Researcher: How does a nanobody grip a surface where greasy leucine and alanine side chains sit among charged groups and loop backbone that needs hydrogen-bond partners? That is the problem posed by this bacterial SCP orthologue domain-containing protein from Bifidobacterium psychraerophilum.

Target: MSVIRNQDLESGRAALERWHGLALHQAAAGDAKAHVDLPRKDYAMAVRYSLYLLTLRAPGGAVEVRVAPWGAVKILDGPSSDPHNLTPPDTIELDPDVWLRVACGITSWSSERDSGHISAMGERDDLSRLLPLLSAEHPQA

Starting nanobody: EVQLVESGGGLVQTGDSLRLSCAASGSDLRRRIMAWFRQAPGKQRELVARVAILFPPAYADFAKVRFTISRDTAKQTVYLQMSSLRPEDTAVYYCAVLEDGKFYWGQGTQVTVSS

Structure prediction before any mutation:
Amino acid sequence: MSVIRNQDLESGRAALERWHGLALHQAAAGDAKAHVDLPRKDYAMAVRYSLYLLTLRAPGGAVEVRVAPWGAVKILDGPSSDPHNLTPPDTIELDPDVWLRVACGITSWSSERDSGHISAMGERDDLSRLLPLLSAEHPQA
Amino acid sequence: EVQLVESGGGLVQTGDSLRLSCAASGSDLRRRIMAWFRQAPGKQRELVARVAILFPPAYADFAKVRFTISRDTAKQTVYLQMSSLRPEDTAVYYCAVLEDGKFYWGQGTQVTVSS
Repeated sequence: MSVIRNQDLESGRAALERWHGLALHQAAAGDAKAHVDLPRKDYAMAVRYSLYLLTLRAPGGAVEVRVAPWGAVKILDGPSSDPHNLTPPDTIELDPDVWLRVACGITSWSSERDSGHISAMGERDDLSRLLPLLSAEHPQA
Repeated sequence: EVQLVESGGGLVQTGDSLRLSCAASGSDLRRRIMAWFRQAPGKQRELVARVAILFPPAYADFAKVRFTISRDTAKQTVYLQMSSLRPEDTAVYYCAVLEDGKFYWGQGTQVTVSS
């Protein structure tokens, strides 16, 4: 089950772009970690779209990434993806603002983790190699 | 620590073009958000244009038609091509990179547009 419907992808992309623009404006004013003032609906769509992009980058089922209340995805290949494996997936949990900051490259994964903003359980507890997200249309090395 | 050096500013006349350059060291520009800002005397620093990772470049309203931001990752350089310059474009132009929630600024380059 996808975290976002195909018909909502453009709306999700637009919501993420709005969040990103406001976050950059706040960063330039010295408030990079302040809550971005967006309607609740746009926050939900921005989170879901960015989680969708993460699943494209790292498909699998070994790690569950939770961004409550808007969504969760499973990513990365590993033993927990096997239906015969009784071990539950590793988990990562973080607030929407924290997720959107690292996904868009406002802050680094390590900085947010070191600040205590990321809750992780299990072996796969570091997504820094997957972030920030890259556009599916304009991948860059 | 990232270091940014702007160049290409100067005194020009209304209607002229200029290309500003920003050389970066200490950071891989491919995975960084970069921007040009400007500050006229007595005014706040304002965004001119940005290049992002996930999205196409974005521009302030006054820049959308006349200015183009671009990035050459091989040279670790960001450019601002300015055309149809006007006296109200007179300002110090700053290159900036976003690193871990904080913008780092170059020294700035003066652009002065005479009538």

Modeller: Every structure and binding outcome here is a computed prediction, with no experiment behind it. Numbering runs sequentially along each chain, without an antibody scheme.

Researcher: Take R30F with L54S. In the binder's CDR1, Arg30 touches target Ala141; in CDR2, Leu54 rests against target Leu16, Leu53, Leu133 and Leu134. Which is predicted to bind more tightly, mutant or starting design?

Modeller: Neither; they look equivalent, so the starting design stays. Phe30 makes no lasting contact, and Ser54 hydrogen-bonds to the backbone of target Leu133. That bond and new contacts nearby may offset the lost packing.

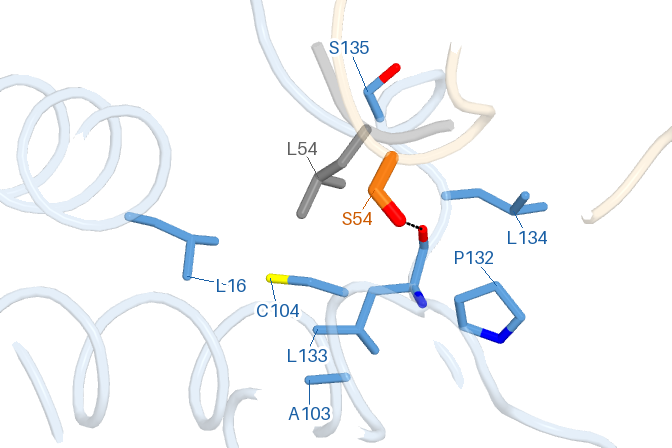
L54S near target Leu16, Leu133 and Leu134, with the old side chain gray, the new one orange and target residues blue. Throughout, dashed lines are the polar contacts of just the one model drawn; the text counts only contacts that most of the models share.

Researcher: I33P, L54M and L98Y change that same leucine, plus Ile33 on target Leu24 and CDR3's Leu98 on target Ile106. Is predicted binding weaker or stronger?

Modeller: Much weaker, and no reliable complex emerges. Proline may distort CDR1, or tyrosine may crowd the interface, but their effects cannot be separated.

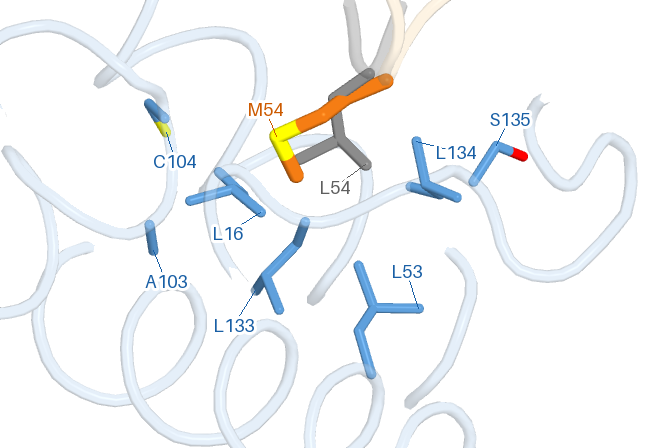
L54M among target Leu16, Leu53 and Leu133.

Researcher: The binder's Ile53, in CDR2, leans on target Pro132. Could I53N give a tighter hold?

Modeller: Yes, a tighter hold is predicted, making this the best design so far. Asn53 lies against target Leu134, while binder Arg31 picks up Pro132 and binder Arg30 leaves Ala141. A polar side chain may sit more comfortably here, though the contacts give no clear reason.

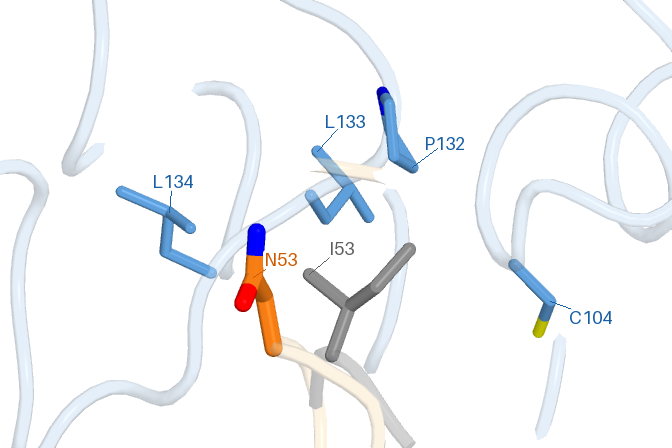
I53N beside target Pro132 and Leu134.

Researcher: Now add A52T, L54I and F55L in CDR2. Ala52 grazes target His20, Leu54 meets target Leu16, Cys104, Leu133 and Leu134, and Phe55 covers target Leu16, Glu17 and His20. Does this mutant retain less affinity?

Modeller: No, it is predicted to hold more, and all three mutations carry forward. Thr52 presses on His20, and Leu55 keeps phenylalanine's partners. Ile54 contacts target Leu16, Leu53, Ala103, Cys104 and Leu133. The backbones of binder residues 53 and 54 now bond to those of target Ser135 and Leu133, respectively. Together the mutations probably seat the loop better.

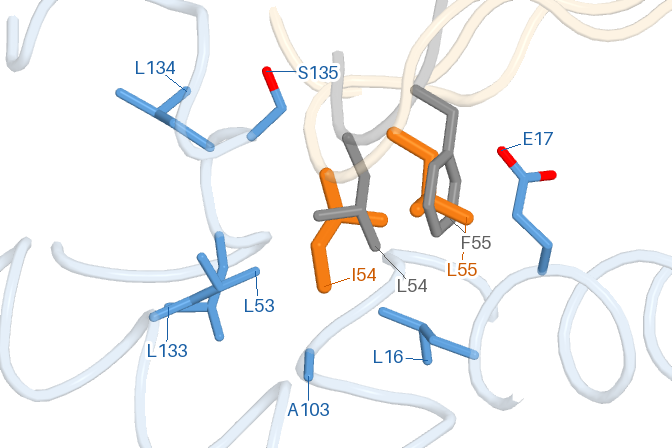
L54I and F55L near target Leu16, Glu17, Ala103 and Leu133.

Researcher: Leu55 lies along the target helix at Leu16, Glu17 and His20, and binder Pro56 just brushes Glu17. How would you classify the effect of L55T with P56S on binding?

Modeller: Decreased, in the prediction. Ser56 remains marginal, while Thr55 keeps Glu17 and His20 but misses Leu16. A shorter, more polar side chain probably covers that hydrophobic spot less well.

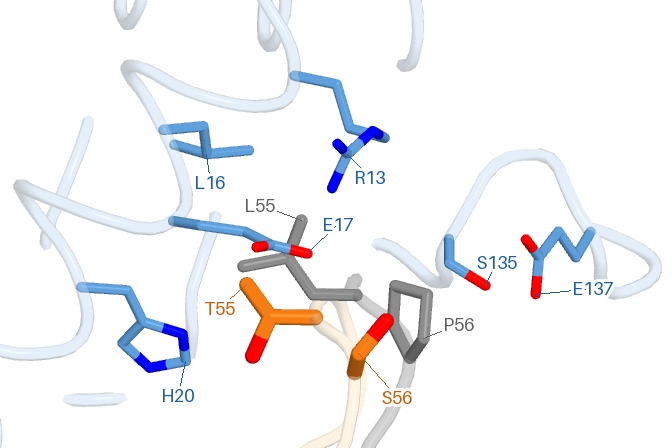
L55T and P56S near target Leu16, Glu17 and His20.

Researcher: In CDR3, Asp100 hydrogen-bonds to target Ser108 and Ser111, and Gly101 pairs backbone to backbone with target Ile106. Any binding penalty from D100S with G101H?

Modeller: Yes, a large predicted penalty. The binder shifts, Ser100 finds no stable partner, and His101 rests on target Thr107. Losing the hydrogen bonds at both positions likely unmoors the loop.

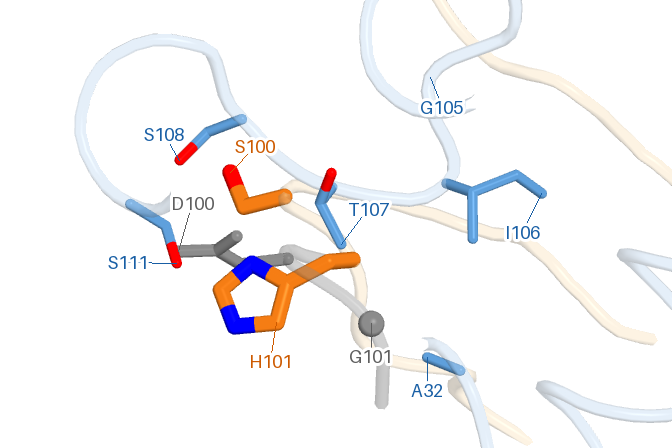
G101H and D100S near target Ile106, Thr107 and Ser108.

Researcher: Consider N53L with I54V. Asn53 touches target Leu134 and bonds to Ser135, while Ile54 fills the hydrophobic patch around target Leu133. Which binds more tightly, this mutant or the best design so far?

Modeller: The best design so far, by prediction. The new leucine keeps asparagine's contacts and adds target Pro132, but Val54 loses target Leu53, Ala103 and the backbone bond to Leu133. Valine may be one carbon too small.

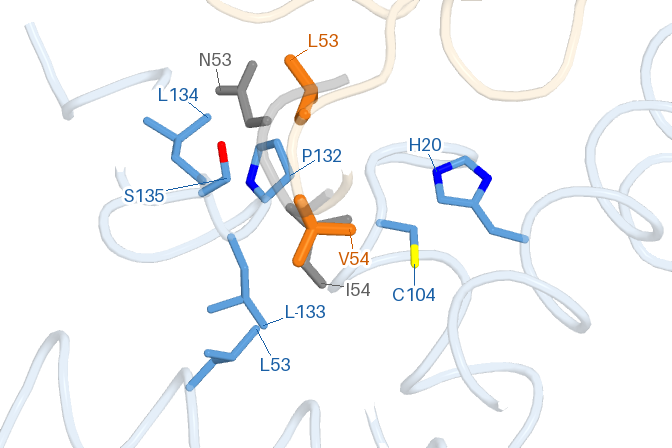
I54V and N53L near target Leu53, Pro132 and Leu133.

Researcher: Arg31 bonds to the backbone of target Leu131 and touches Pro132, close to the like charge of target Arg57. Leu55 covers the target helix, and Gly101 bonds to target Ile106. Weaker or stronger with R31N, L55D and G101V?

Modeller: Far weaker, as modelled, with no trustworthy placement of the binder. Aspartate could repel target Glu17, and valine could strain a turn suited to glycine.

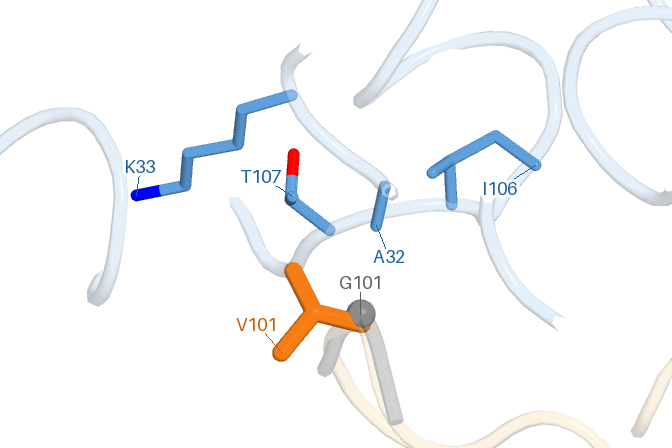
G101V near target Ala32, Ile106 and Thr107.

Researcher: D100S with G101N replaces the pair bonding to target Ser108, Ser111 and Ile106. Could that tighten the hold?

Modeller: No, a much looser hold is expected, and the bound arrangement is uncertain. Polarity alone apparently cannot replace aspartate's reach and charge together with glycine's flexibility.

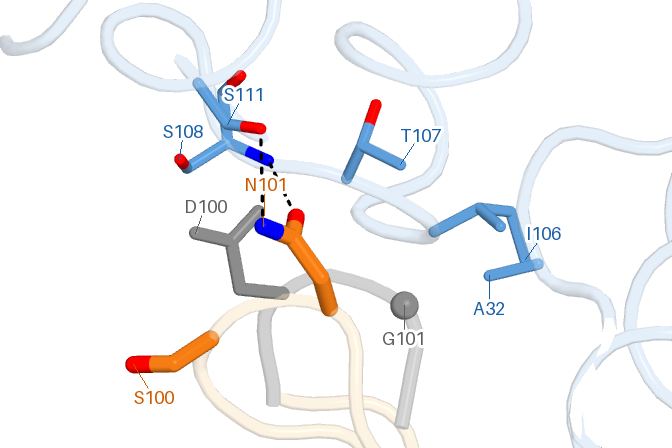
G101N and D100S near target Ile106, Ser108 and Ser111.

Researcher: R30S and M34S alter two CDR1 residues that currently have no persistent target contact. Does this mutant retain less affinity?

Modeller: No, predicted affinity rises, and it becomes the best design so far. Neither serine engages the target steadily. However, binder Arg31 gains a bond to the backbone of target Ser128 and escapes target Arg57. Binder Ile33 now touches target His20, and Thr52 hydrogen-bonds to it. The benefit seems indirect, perhaps through CDR1 settling differently.

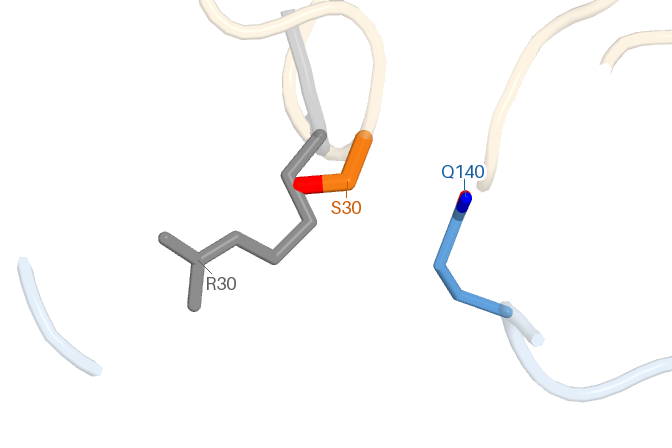
R30S with target Gln140.

Researcher: Ile54 occupies the hydrophobic patch, Leu55 lies on the target helix, and Gly101 pairs with target Ile106. Is binding increased, decreased or unchanged by I54V, L55V and G101S?

Modeller: Sharply decreased, the prediction says. Val55 and Ser101 keep their predecessors' partners, but Val54 touches only target Cys104 and Leu133, without the backbone bond. Binder Arg50 also loses its salt bridge to target Glu17. Underfilling the patch may contribute.

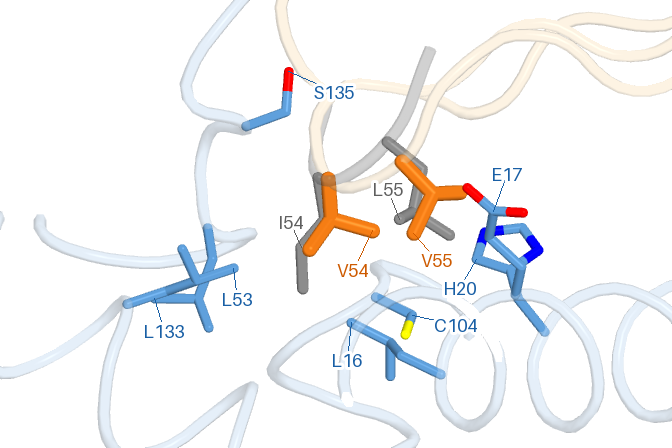
I54V and L55V near target Leu16, His20, Cys104 and Leu133.

Researcher: Ile33 contacts target His20, Leu24 and Ile106; Leu98 contacts target Ala27 and Ile106; Asp100 bonds to target Ser108. Any penalty from I33Y, L98E and D100S?

Modeller: Yes, a heavy one is predicted, with no dependable structure to inspect. Tyrosine may be too bulky, glutamate would bring charge onto a nonpolar surface, and serine may miss Ser108.

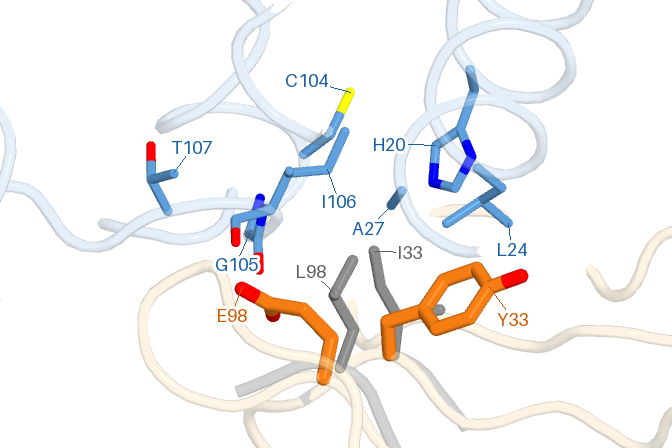
I33Y and L98E, laid onto the earlier design's pose, near target Leu24, Ala27 and Ile106.

Researcher: CDR2's Arg50 forms that salt bridge and lies across target His20 and Leu24, while Leu98 and Gly101 both meet target Ile106. Which binds more tightly, a mutant with R50I, L98I and G101A or the best design so far?

Modeller: The best design so far, by a wide predicted margin. Ile50 keeps only Leu24, and Ile98 hardly reaches the target, although Ala101 preserves the backbone bond. Lost charge pairing and looser packing are plausible causes.

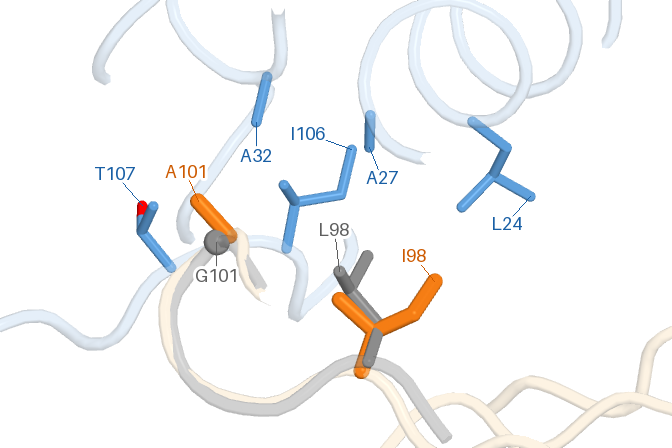
G101A and L98I near target Leu24, Ala27 and Ile106.

Researcher: Ser30 has no regular partner, Arg31 bonds to the target backbone at Ser128 and Leu131, and CDR3's Phe103 covers target Leu24, Ala27 and Ala28. Weaker or stronger with S30T, R31F and F103L?

Modeller: Predicted binding is much weaker. Thr30 skims target Leu134, Phe31 rests on target Pro132 and Leu134, and Leu103 keeps the same neighbours. Losing Arg31's hydrogen bonds may matter, as may the loss of binder Arg50's salt bridge and Ile54's backbone bond.

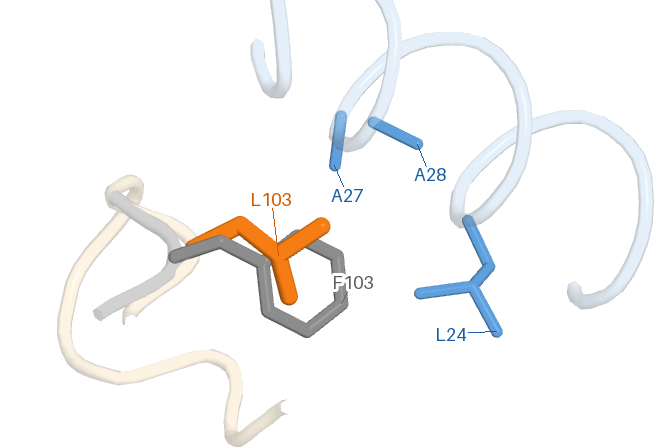
F103L beside target Leu24, Ala27 and Ala28.

Researcher: Leu55 spans target Leu16, Glu17 and His20. Could L55G alone give a tighter hold?

Modeller: No, the modelled hold is far looser. Gly55 only grazes target Glu17 and Ser135, while binder Arg50 loses its salt bridge and Thr52 its hydrogen bond. Leucine probably both covers the helix and steadies its neighbours.

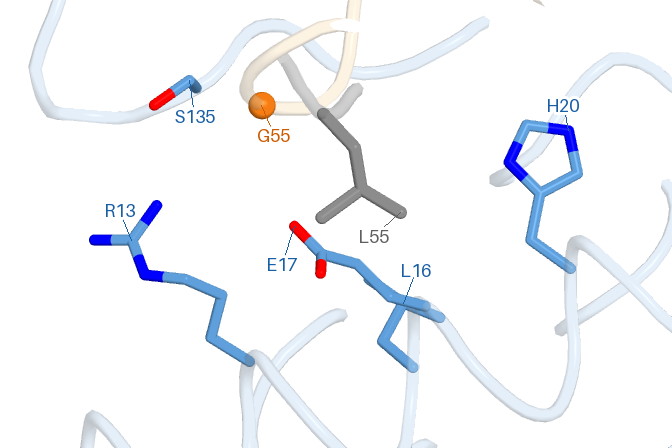
L55G near target Leu16, Glu17 and His20.

Researcher: Arg31 bonds to target Ser128 and Leu131, Pro56 brushes target Glu17, and Asp100 bonds to target Ser108. Does a mutant with R31Y, P56L and D100N retain less affinity?

Modeller: Yes, far less is predicted. Tyr31 scarcely reaches target Pro132, Leu56 meets target His138, and Asn100 keeps the Ser108 bonds. Arginine's missing bonds or aspartate's missing charge could be responsible, as could a loop loosened without proline.

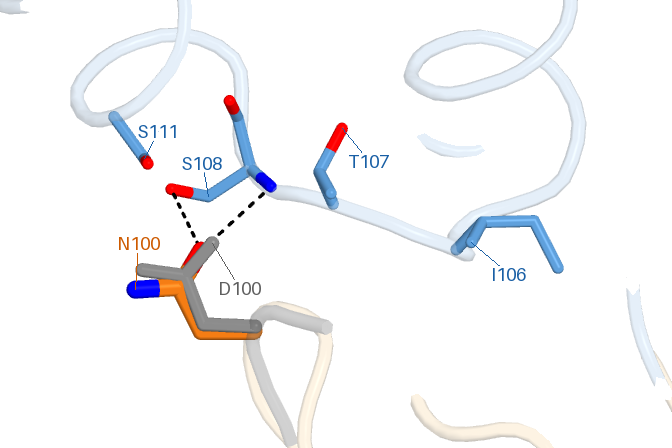
D100N near target Ser108 and Ser111.

Researcher: Asp100 holds target Ser108, and Phe103 sits on target Leu24, Ala27 and Ala28. Any binding penalty from D100E with F103I?

Modeller: Yes, a large computed penalty. Glu100 makes only glancing contact with Ser108, and Ile103 loses Leu24. Charge and hydrophobic character are conserved, so length and shape likely matter.

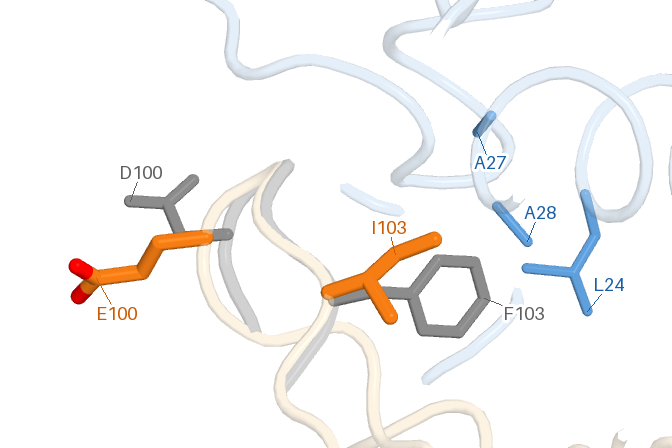
D100E and F103I, with the old binder laid onto the new pose, near target Leu24, Ala27 and Ala28.

Researcher: Which design comes out best overall?

Modeller: The one carrying R30S, M34S, A52T, I53N, L54I and F55L. It is predicted to bind far better than the starting design, with a confidently modelled interface.

Its sequence: EVQLVESGGGLVQTGDSLRLSCAASGSDLSRRISAWFRQAPGKQRELVARVTNILPPAYADFAKVRFTISRDTAKQTVYLQMSSLRPEDTAVYYCAVLEDGKFYWGQGTQVTVSS

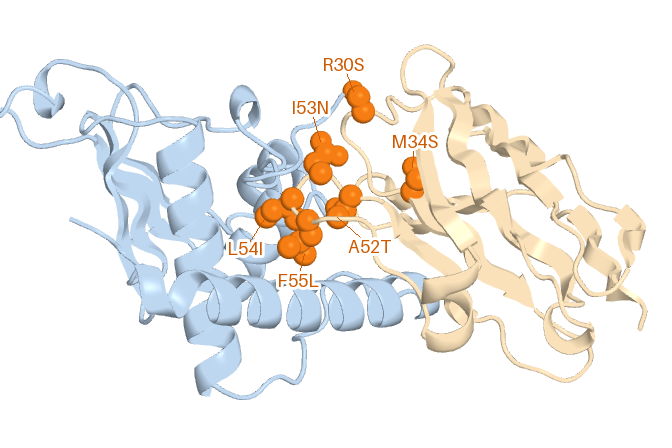
The final complex, with the target pale blue, the binder pale orange and side chains that differ from the start as orange spheres.

Researcher: So what does this target want from a binder?

Modeller: The predictions favor closely fitted hydrophobic side chains bordered by hydrogen bonds. In CDR2, that means isoleucine at 54 for the patch around target Leu133 and leucine at 55 against target Leu16. Beside them, Asn53 pairs its backbone with target Ser135, Thr52 bonds to target His20, and Arg50 complements target Glu17.

In CDR3, they favor Asp100 for target Ser108 and Gly101 for the backbone of target Ile106. Binder Ile33, Leu98 and Phe103 cover the nonpolar surface around target Leu24, Ala27 and Ile106, with framework Phe37 and Trp105 on target Ala28. CDR1 does best with Arg31 reaching the target backbone and serines at 30 and 34.

They argue against shrinking binder residue 55, using valine at 54, putting charge on the hydrophobic contacts, or replacing Arg31, Asp100 or Gly101. Only the warning at 55 rests on a single mutation; the others come from combinations and are less certain.